# Fitting a minibinder to a GCN5 family acetyltransferase

The site on this GCN5 family acetyltransferase from Pseudomonadota poses a mixed chemical problem. A strand edge offers backbone hydrogen bonds, while greasy side chains sit close to arginines, lysine and glutamates. A binder has to cover that surface without stranding charged groups away from water.

Target sequence: MPRARVAAMMQEMPLIVARREGRITGFLMTTTRAMNADLPIVQAMFAAYHGTPDAYVYGPICVGEAERGKGLAQRMFAELRRLERGREGILFIRKDNQPSLRAHLKMGMKEVASFPFNGFDFAVYSYIG

Starting binder, 71 residues: MEEVPEELKQLFAPMSEEEAREFWRELLDILDEAERDYEGSEVEPAAIEPQKDDDGEPVEIIILEKKPKKN

Modelled complex:
Amino acid sequence: MPRARVAAMMQEMPLIVARREGRITGFLMTTTRAMNADLPIVQAMFAAYHGTPDAYVYGPICVGEAERGKGLAQRMFAELRRLERGREGILFIRKDNQPSLRAHLKMGMKEVASFPFNGFDFAVYSYIG
Amino acid sequence: MEEVPEELKQLFAPMSEEEAREFWRELLDILDEAERDYEGSEVEPAAIEPQKDDDGEPVEIIILEKKPKKN
Repeated sequence: MPRARVAAMMQEMPLIVARREGRITGFLMTTTRAMNADLPIVQAMFAAYHGTPDAYVYGPICVGEAERGKGLAQRMFAELRRLERGREGILFIRKDNQPSLRAHLKMGMKEVASFPFNGFDFAVYSYIG
Repeated sequence: MEEVPEELKQLFAPMSEEEAREFWRELLDILDEAERDYEGSEVEPAAIEPQKDDDGEPVEIIILEKKPKKN
């Protein structure tokens, strides 16, 4: 089930990775609006903010602990923006994750909505690639 | 490597932690296949962009895609 989901994501949107000396040290995933439409948190996000028809969902993004702070996330994001130039990316962030909120604002994203889910408040951020 | 990133846990809640672990393991397997360049790998790089990290050390940013089917 989760294995099939990863394969399906890669058929529609490529996987962006960071590699150092032959080892993967980070990745950035994106999905189309339809791919995770069955997930309750995604449904809640899109109920709070519809976005443009061709918008995609940004995330997850991960960088290995030893590789953090070296700009790898920004570099992967830059490649994503180049690949999907002109498309709106949409994401959710828990509001208690202030470092993430600030980092994504610095990347040029904007808060467009918020929604509650499973006892937490989430911000919805958006950007145009 | 066994620890599922928090972002993945949020994505799959309330489904299950086990499903998040399976997704993480599948992703690691795909990435490991790509690292090994096995002939049986289901993924290939569509682009490899050599760059430097913030410390000036070499790093590659890679666009991975599923291999096309052969006729």

All the structures and binding outcomes here come from computation, and none has been measured.

The starting binder lays a long loop across the target's first helix and neighboring sheet. Two binder strands follow, and the second pairs with target L15, V17 and R19. Every substitution is in the binder, and each candidate is built from and compared with the reference, the best design so far.

## The long loop and the strands beside it

Q: Would the candidate with E26→L and E49→L be predicted to bind more weakly than the starting reference, or more strongly?

A: More strongly, most likely, and it becomes the reference. The pose shifts, and binder position 26 leaves target P2, R3 and V6 for I24 and T25, an uncharged patch that plausibly suits leucine. Binder L49 rests against target E79, where the old glutamate puts two negative charges close together. Either change could explain the gain.

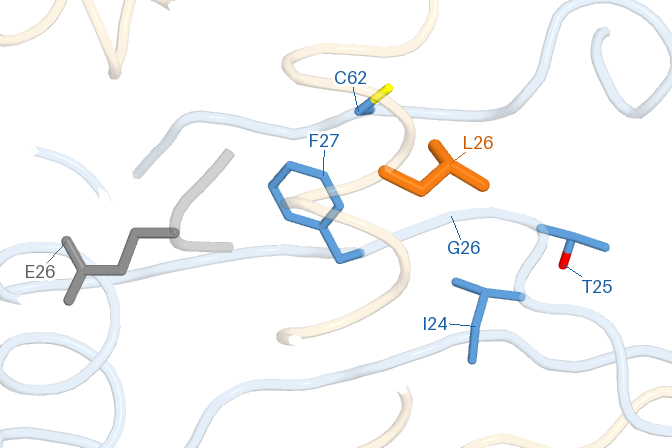
E26→L near target I24, T25, F27 and C62, with the old side chain overlaid in gray, the new one in orange and target residues in blue. Each close-up shows one of several predicted models, with close polar atoms joined by dashes; a bond that most other predictions lack is treated as absent in the text.

Q: Where does the candidate with L11→K and K66→H land relative to the reference?

A: Below it in the predictions, so neither is kept. Binder K11 reaches target P60, whereas the leucine has no steady partner, and H66 adds target A7 and M10 to the existing Q11 contact. The binder also repositions. These added contacts do not explain the decline.

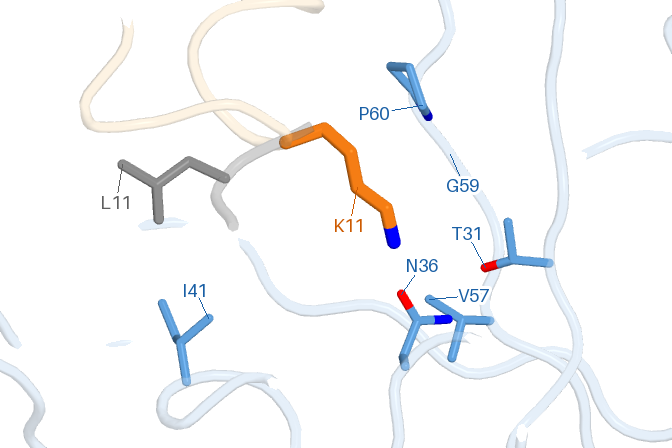
L11→K among target N36, I41, V57 and P60.

Q: Is the candidate with I30→K and K52→L expected to be worse at binding than the reference?

A: Yes, far worse, and the reference stands. Binder I30 sits against target L15, V17 and I24, but lysine finds no lasting contact and the pose moves. Position 52 keeps its backbone hydrogen bond to target R75. The likelier cause is therefore a charge placed against a hydrophobic patch.

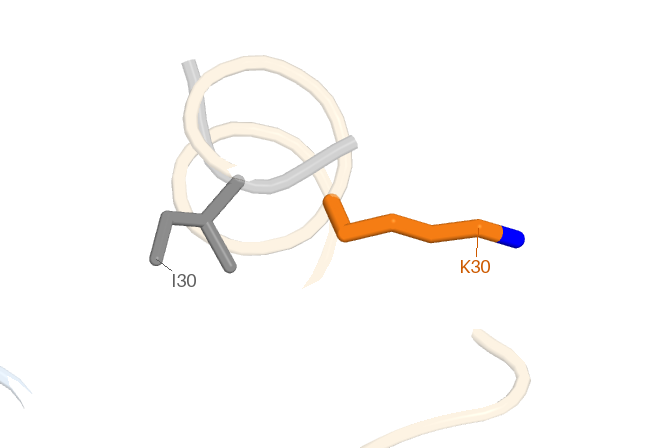
I30→K, with the old binder overlaid on the new pose and no target residue near enough to draw.

Q: What would you expect F23→Y and D54→K to do to binding strength, if anything?

A: Probably strengthen it, according to the model, and both carry forward. Binder Y23 stays on target F27 and trades P60 for C62. Binder K54 keeps its packing and backbone hydrogen bond with target K70, but gives up the aspartate's hydrogen bond to G71 and salt bridge to R75. Those losses make the gain hard to explain locally, though new contacts elsewhere, including binder L11 on target N36, may contribute.

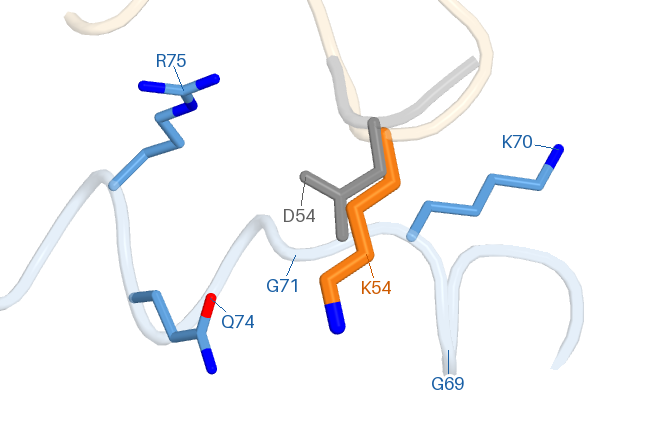
D54→K beside target K70, G71 and R75.

Q: The candidate with V59→I and E65→A and the reference are predicted to bind about equally. True or false?

A: True, and the reference is unchanged. Binder I59 retains target L72 and also reaches R19 and R20, with no evident benefit. Position 65 touches target P14 as either glutamate or alanine, suggesting that this contact needs little side chain.

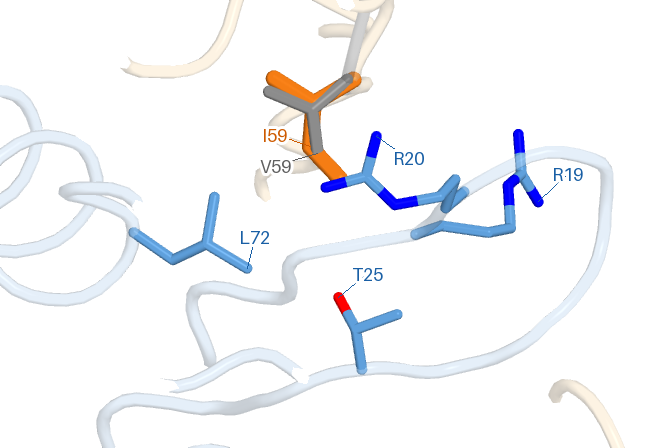
V59→I with target R19, R20, T25 and L72.

## Between the target's first helix and its strand edge

Q: Would L31→K with A46→I make predicted binding weaker than the reference's, or stronger?

A: Much weaker, most likely, so both are dropped. Binder L31 lies along the target helix at R3, V6, A7 and M10. In the altered pose, lysine leaves that helix for target I24. Position 46 has no steady target contact before or after, which points to the lost leucine packing as the main cost.

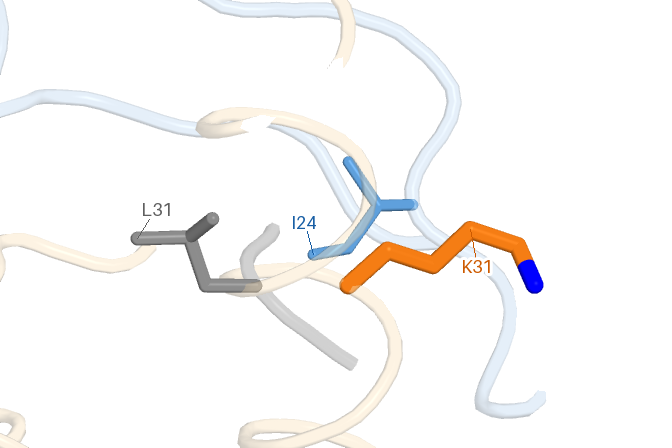
L31→K near target I24, with the old binder overlaid on the new pose.

Q: Where do E19→D and L64→E place a candidate relative to the reference?

A: Far below it, as computed, and it is set aside. Binder E64 preserves the backbone hydrogen bond to target L15 but loses leucine's packing against L15 and V17, and the pose changes. Position 19 loses only a glancing touch on target R68. Strand pairing seems to need hydrophobic support from the side chain here.

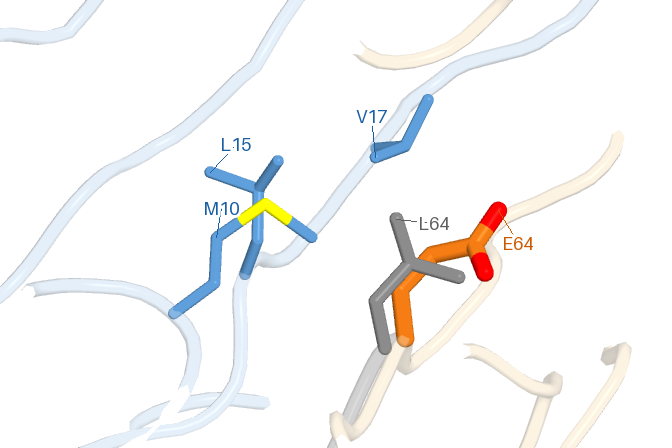
L64→E beside target M10, L15 and V17.

Q: Is the candidate with I30→K and L64→P a worse binder than the reference in the model?

A: Yes, far worse by prediction, and it is discarded. It cannot be placed reliably, so its contacts are unknown. In the reference, binder I30 and L64 both cover target L15 and V17. Lysine would bring charge to that patch, and proline lacks the backbone NH used in strand pairing, so either could be responsible.

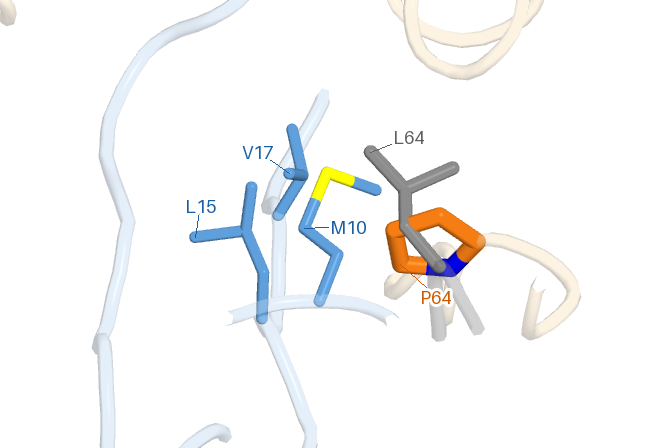
L64→P with target M10, L15 and V17.

Q: What effect, if any, should we expect L27→G and I63→K to have on binding?

A: A large predicted weakening, so the reference holds. Again, no trustworthy pose emerges. In the reference, binder L27 touches target V6 and F27, while I63 meets target L83. Glycine removes one hydrophobic side chain and lysine makes the other charged, but their effects cannot be separated.

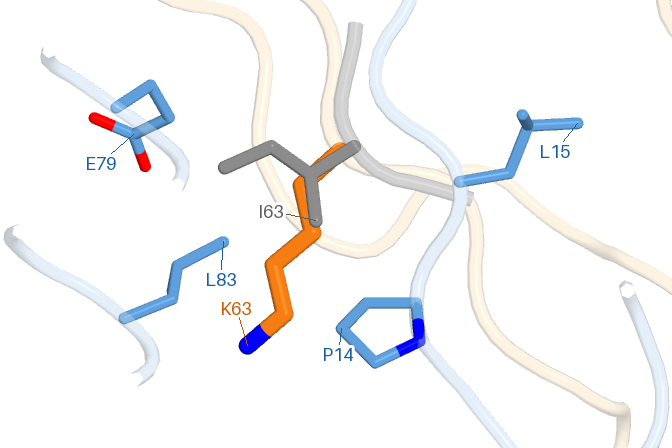
I63→K with target P14, L15, E79 and L83.

Q: True or false: with F12→H and L64→F, modelled binding is about equal to the reference's?

A: False; it is predicted to be far worse, and neither stays. Binder H12 loses the phenylalanine's contact with target P60. Binder F64 still hydrogen-bonds to the backbone of target L15 and touches V17, but no longer packs against L15, and the pose shifts. A rigid ring may fit less well than leucine, although position 12 could share the blame.

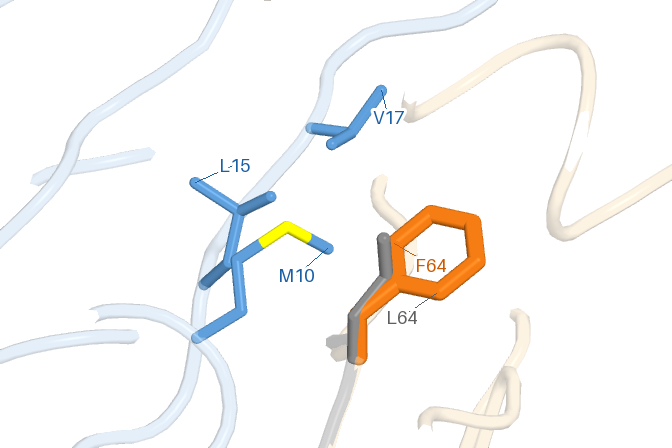
L64→F next to target M10, L15 and V17.

## Along the binder's two strands

Q: Would the candidate with E42→H and I62→W be expected to bind more weakly than the reference, or more strongly?

A: Probably neither; the two are modelled as roughly equal, and the reference remains. Binder position 42 still touches target Q11. Binder W62, like isoleucine, pairs with the backbone of target V17 and leans on R19, so its extra bulk appears to buy nothing.

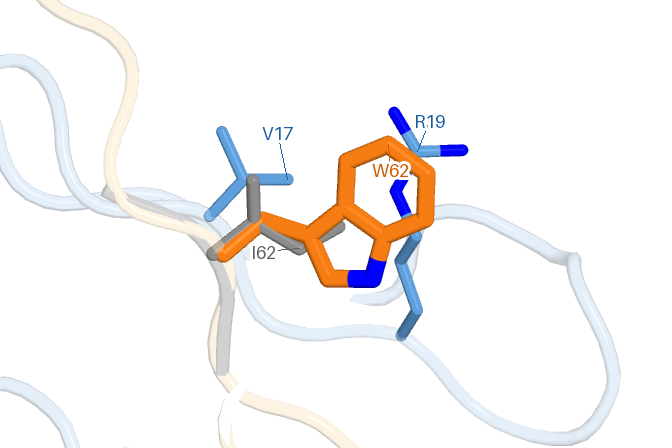
I62→W alongside target V17 and R19.

Q: Where does the candidate with V43→A and V59→M rank against the reference?

A: Below it in predicted binding, so it goes no further. Binder V43 rests on target M10, which alanine only grazes, while M59 keeps valine's contact with target L72. The pose also moves, separating binder Q10 from target I41. Reduced cover over the target methionine is a plausible cause.

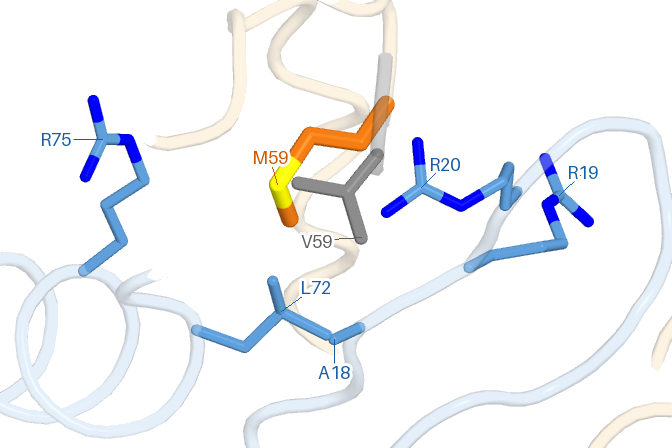
V59→M among target A18, R19, R20, L72 and R75.

## The loops and the turn between the strands

Q: Does the candidate with L26→G and E33→K have worse computed binding than the reference?

A: Yes, far worse, and both are left behind. Binder L26 covers target I24, T25 and F27, whereas glycine merely brushes P2 and R3 in a shifted pose. Binder E33 forms a salt bridge with target R19, which lysine loses, ending up just within reach of target R3. Lost packing and lost charge pairing may both matter.

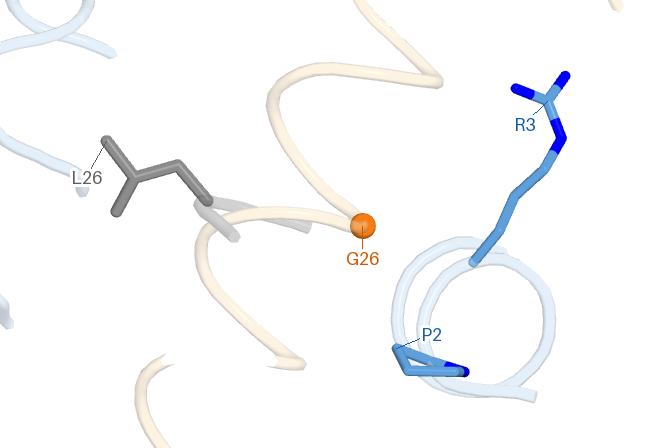
L26→G near target P2 and R3, with the old binder overlaid on the new pose.

Q: What would you expect from P14→D and Y23→A, if anything, for binding strength?

A: Probably an increase, and on that prediction this candidate becomes the reference. Binder P14 offers only a backbone hydrogen bond to target R94. Aspartate nestles against target I93, R94 and N97, hydrogen-bonding to the R94 backbone and to N97, so this polar pocket seems to suit it. Binder A23 still touches target F27 and C62, suggesting that a ring is unnecessary there. Neither substitution is tested alone.

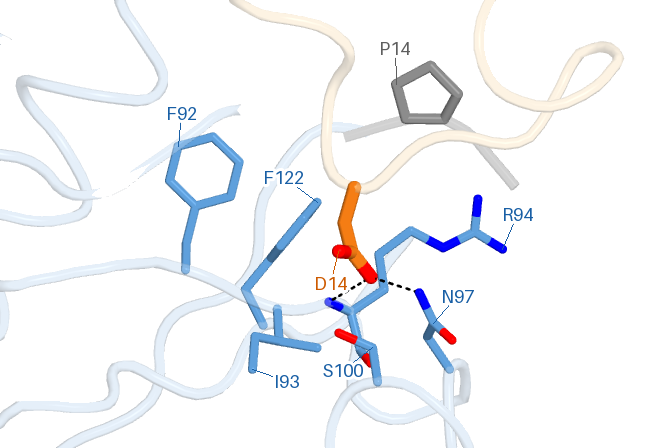
P14→D near target I93, R94 and N97, with the old binder overlaid on the new pose.

Q: The candidate with V43→L and K54→D roughly matches the reference in predicted binding. True or false?

A: True, so the reference keeps V43 and K54. Binder L43 touches target M10 and Q11 just as valine does. Binder D54 regains the hydrogen bond to target G71 and the salt bridge to R75 without a net advantage. Perhaps water competes for these interactions, and the K70 backbone bond, available with either residue, matters more.

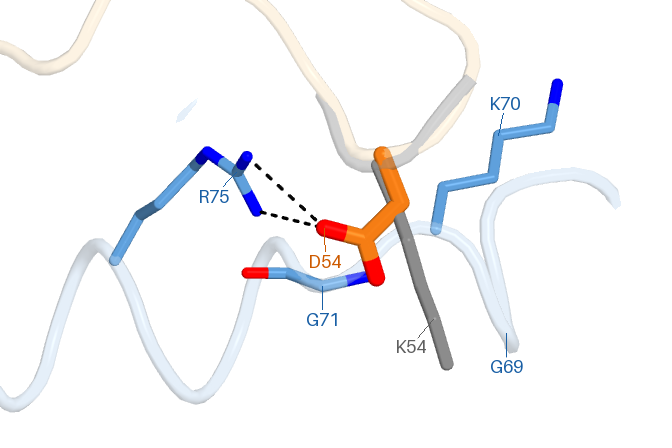
K54→D beside target G69, K70, G71 and R75.

## The face of the target's first helix

Q: Would L28→E with L31→Y give weaker or stronger modelled binding than the reference?

A: Weaker, most likely, and neither is adopted. Binder E28 turns a packing contact with target R3 into a salt bridge. Binder Y31 retains target R3 and A7 but loses V6 and M10. The broad, polar-tipped ring probably follows the helix less closely than leucine does.

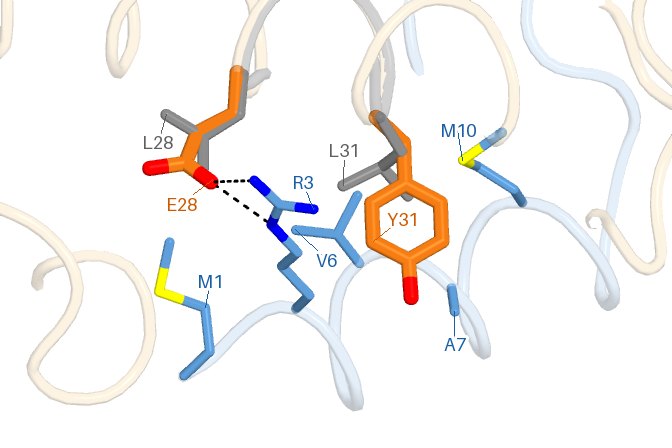
L31→Y and L28→E with target R3, V6, A7 and M10.

Q: Where does the candidate with I30→Y and L31→Y land relative to the reference?

A: Far below it in the predictions, leaving the reference in place. Binder Y30 touches the same target residues as isoleucine, L15, V17 and I24, but Y31 keeps only target R3, losing V6, A7 and M10. Adjacent rings may crowd a space that suits smaller, branched side chains.

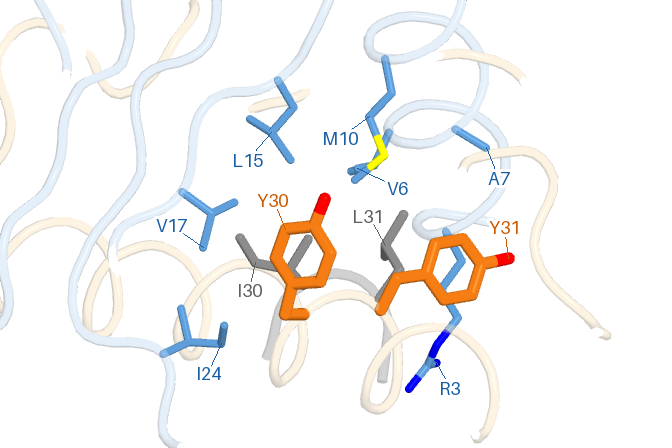
I30→Y and L31→Y with target R3, V6, M10, L15, V17 and I24.

## What this target wants

The best design overall is the candidate that introduces P14→D and Y23→A. Relative to the start it carries P14→D, F23→A, E26→L, E49→L and D54→K. It is predicted to bind far better, with a confidently modelled interface.

Final binder sequence: MEEVPEELKQLFADMSEEEAREAWRLLLDILDEAERDYEGSEVEPAAILPQKDKDGEPVEIIILEKKPKKN

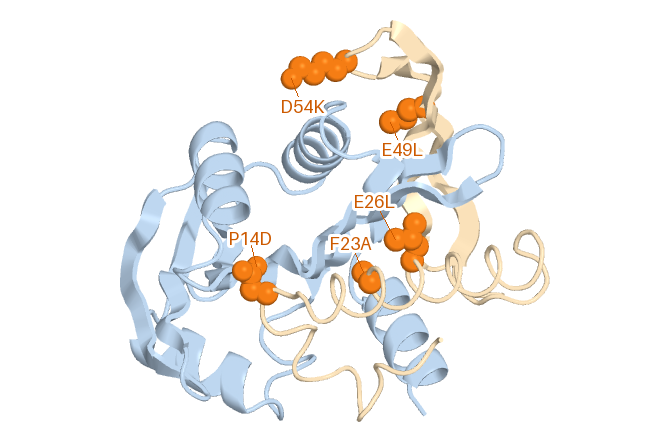
The whole final complex, with the target pale blue, the binder pale orange and side chains that differ from the start as orange spheres.

The predictions favor a paired strand supported by aliphatic side chains. Binder E60, I62 and L64 bond to the backbone of target R19, V17 and L15. Binder I30 and L64 cover target L15 and V17, binder L26 sits by target I24, and binder L27, L31 and V43 line the first helix. Binder I63 adds packing against target L83.

Around that core, the favored designs have aspartate at binder position 14 for target R94 and N97, glutamate at 33 for target R19, and an uncharged residue at 49 beside target E79. Binder positions 23, 42, 54, 62 and 65 appear more permissive.

Because the substitutions come in pairs, these preferences remain inferences. Taken together, the predictions argue against charges at binder positions 30, 31, 63 and 64, glycine at 26 or 27, alanine at 43, proline in the pairing strand, and aromatic rings in place of leucine at 31 or 64.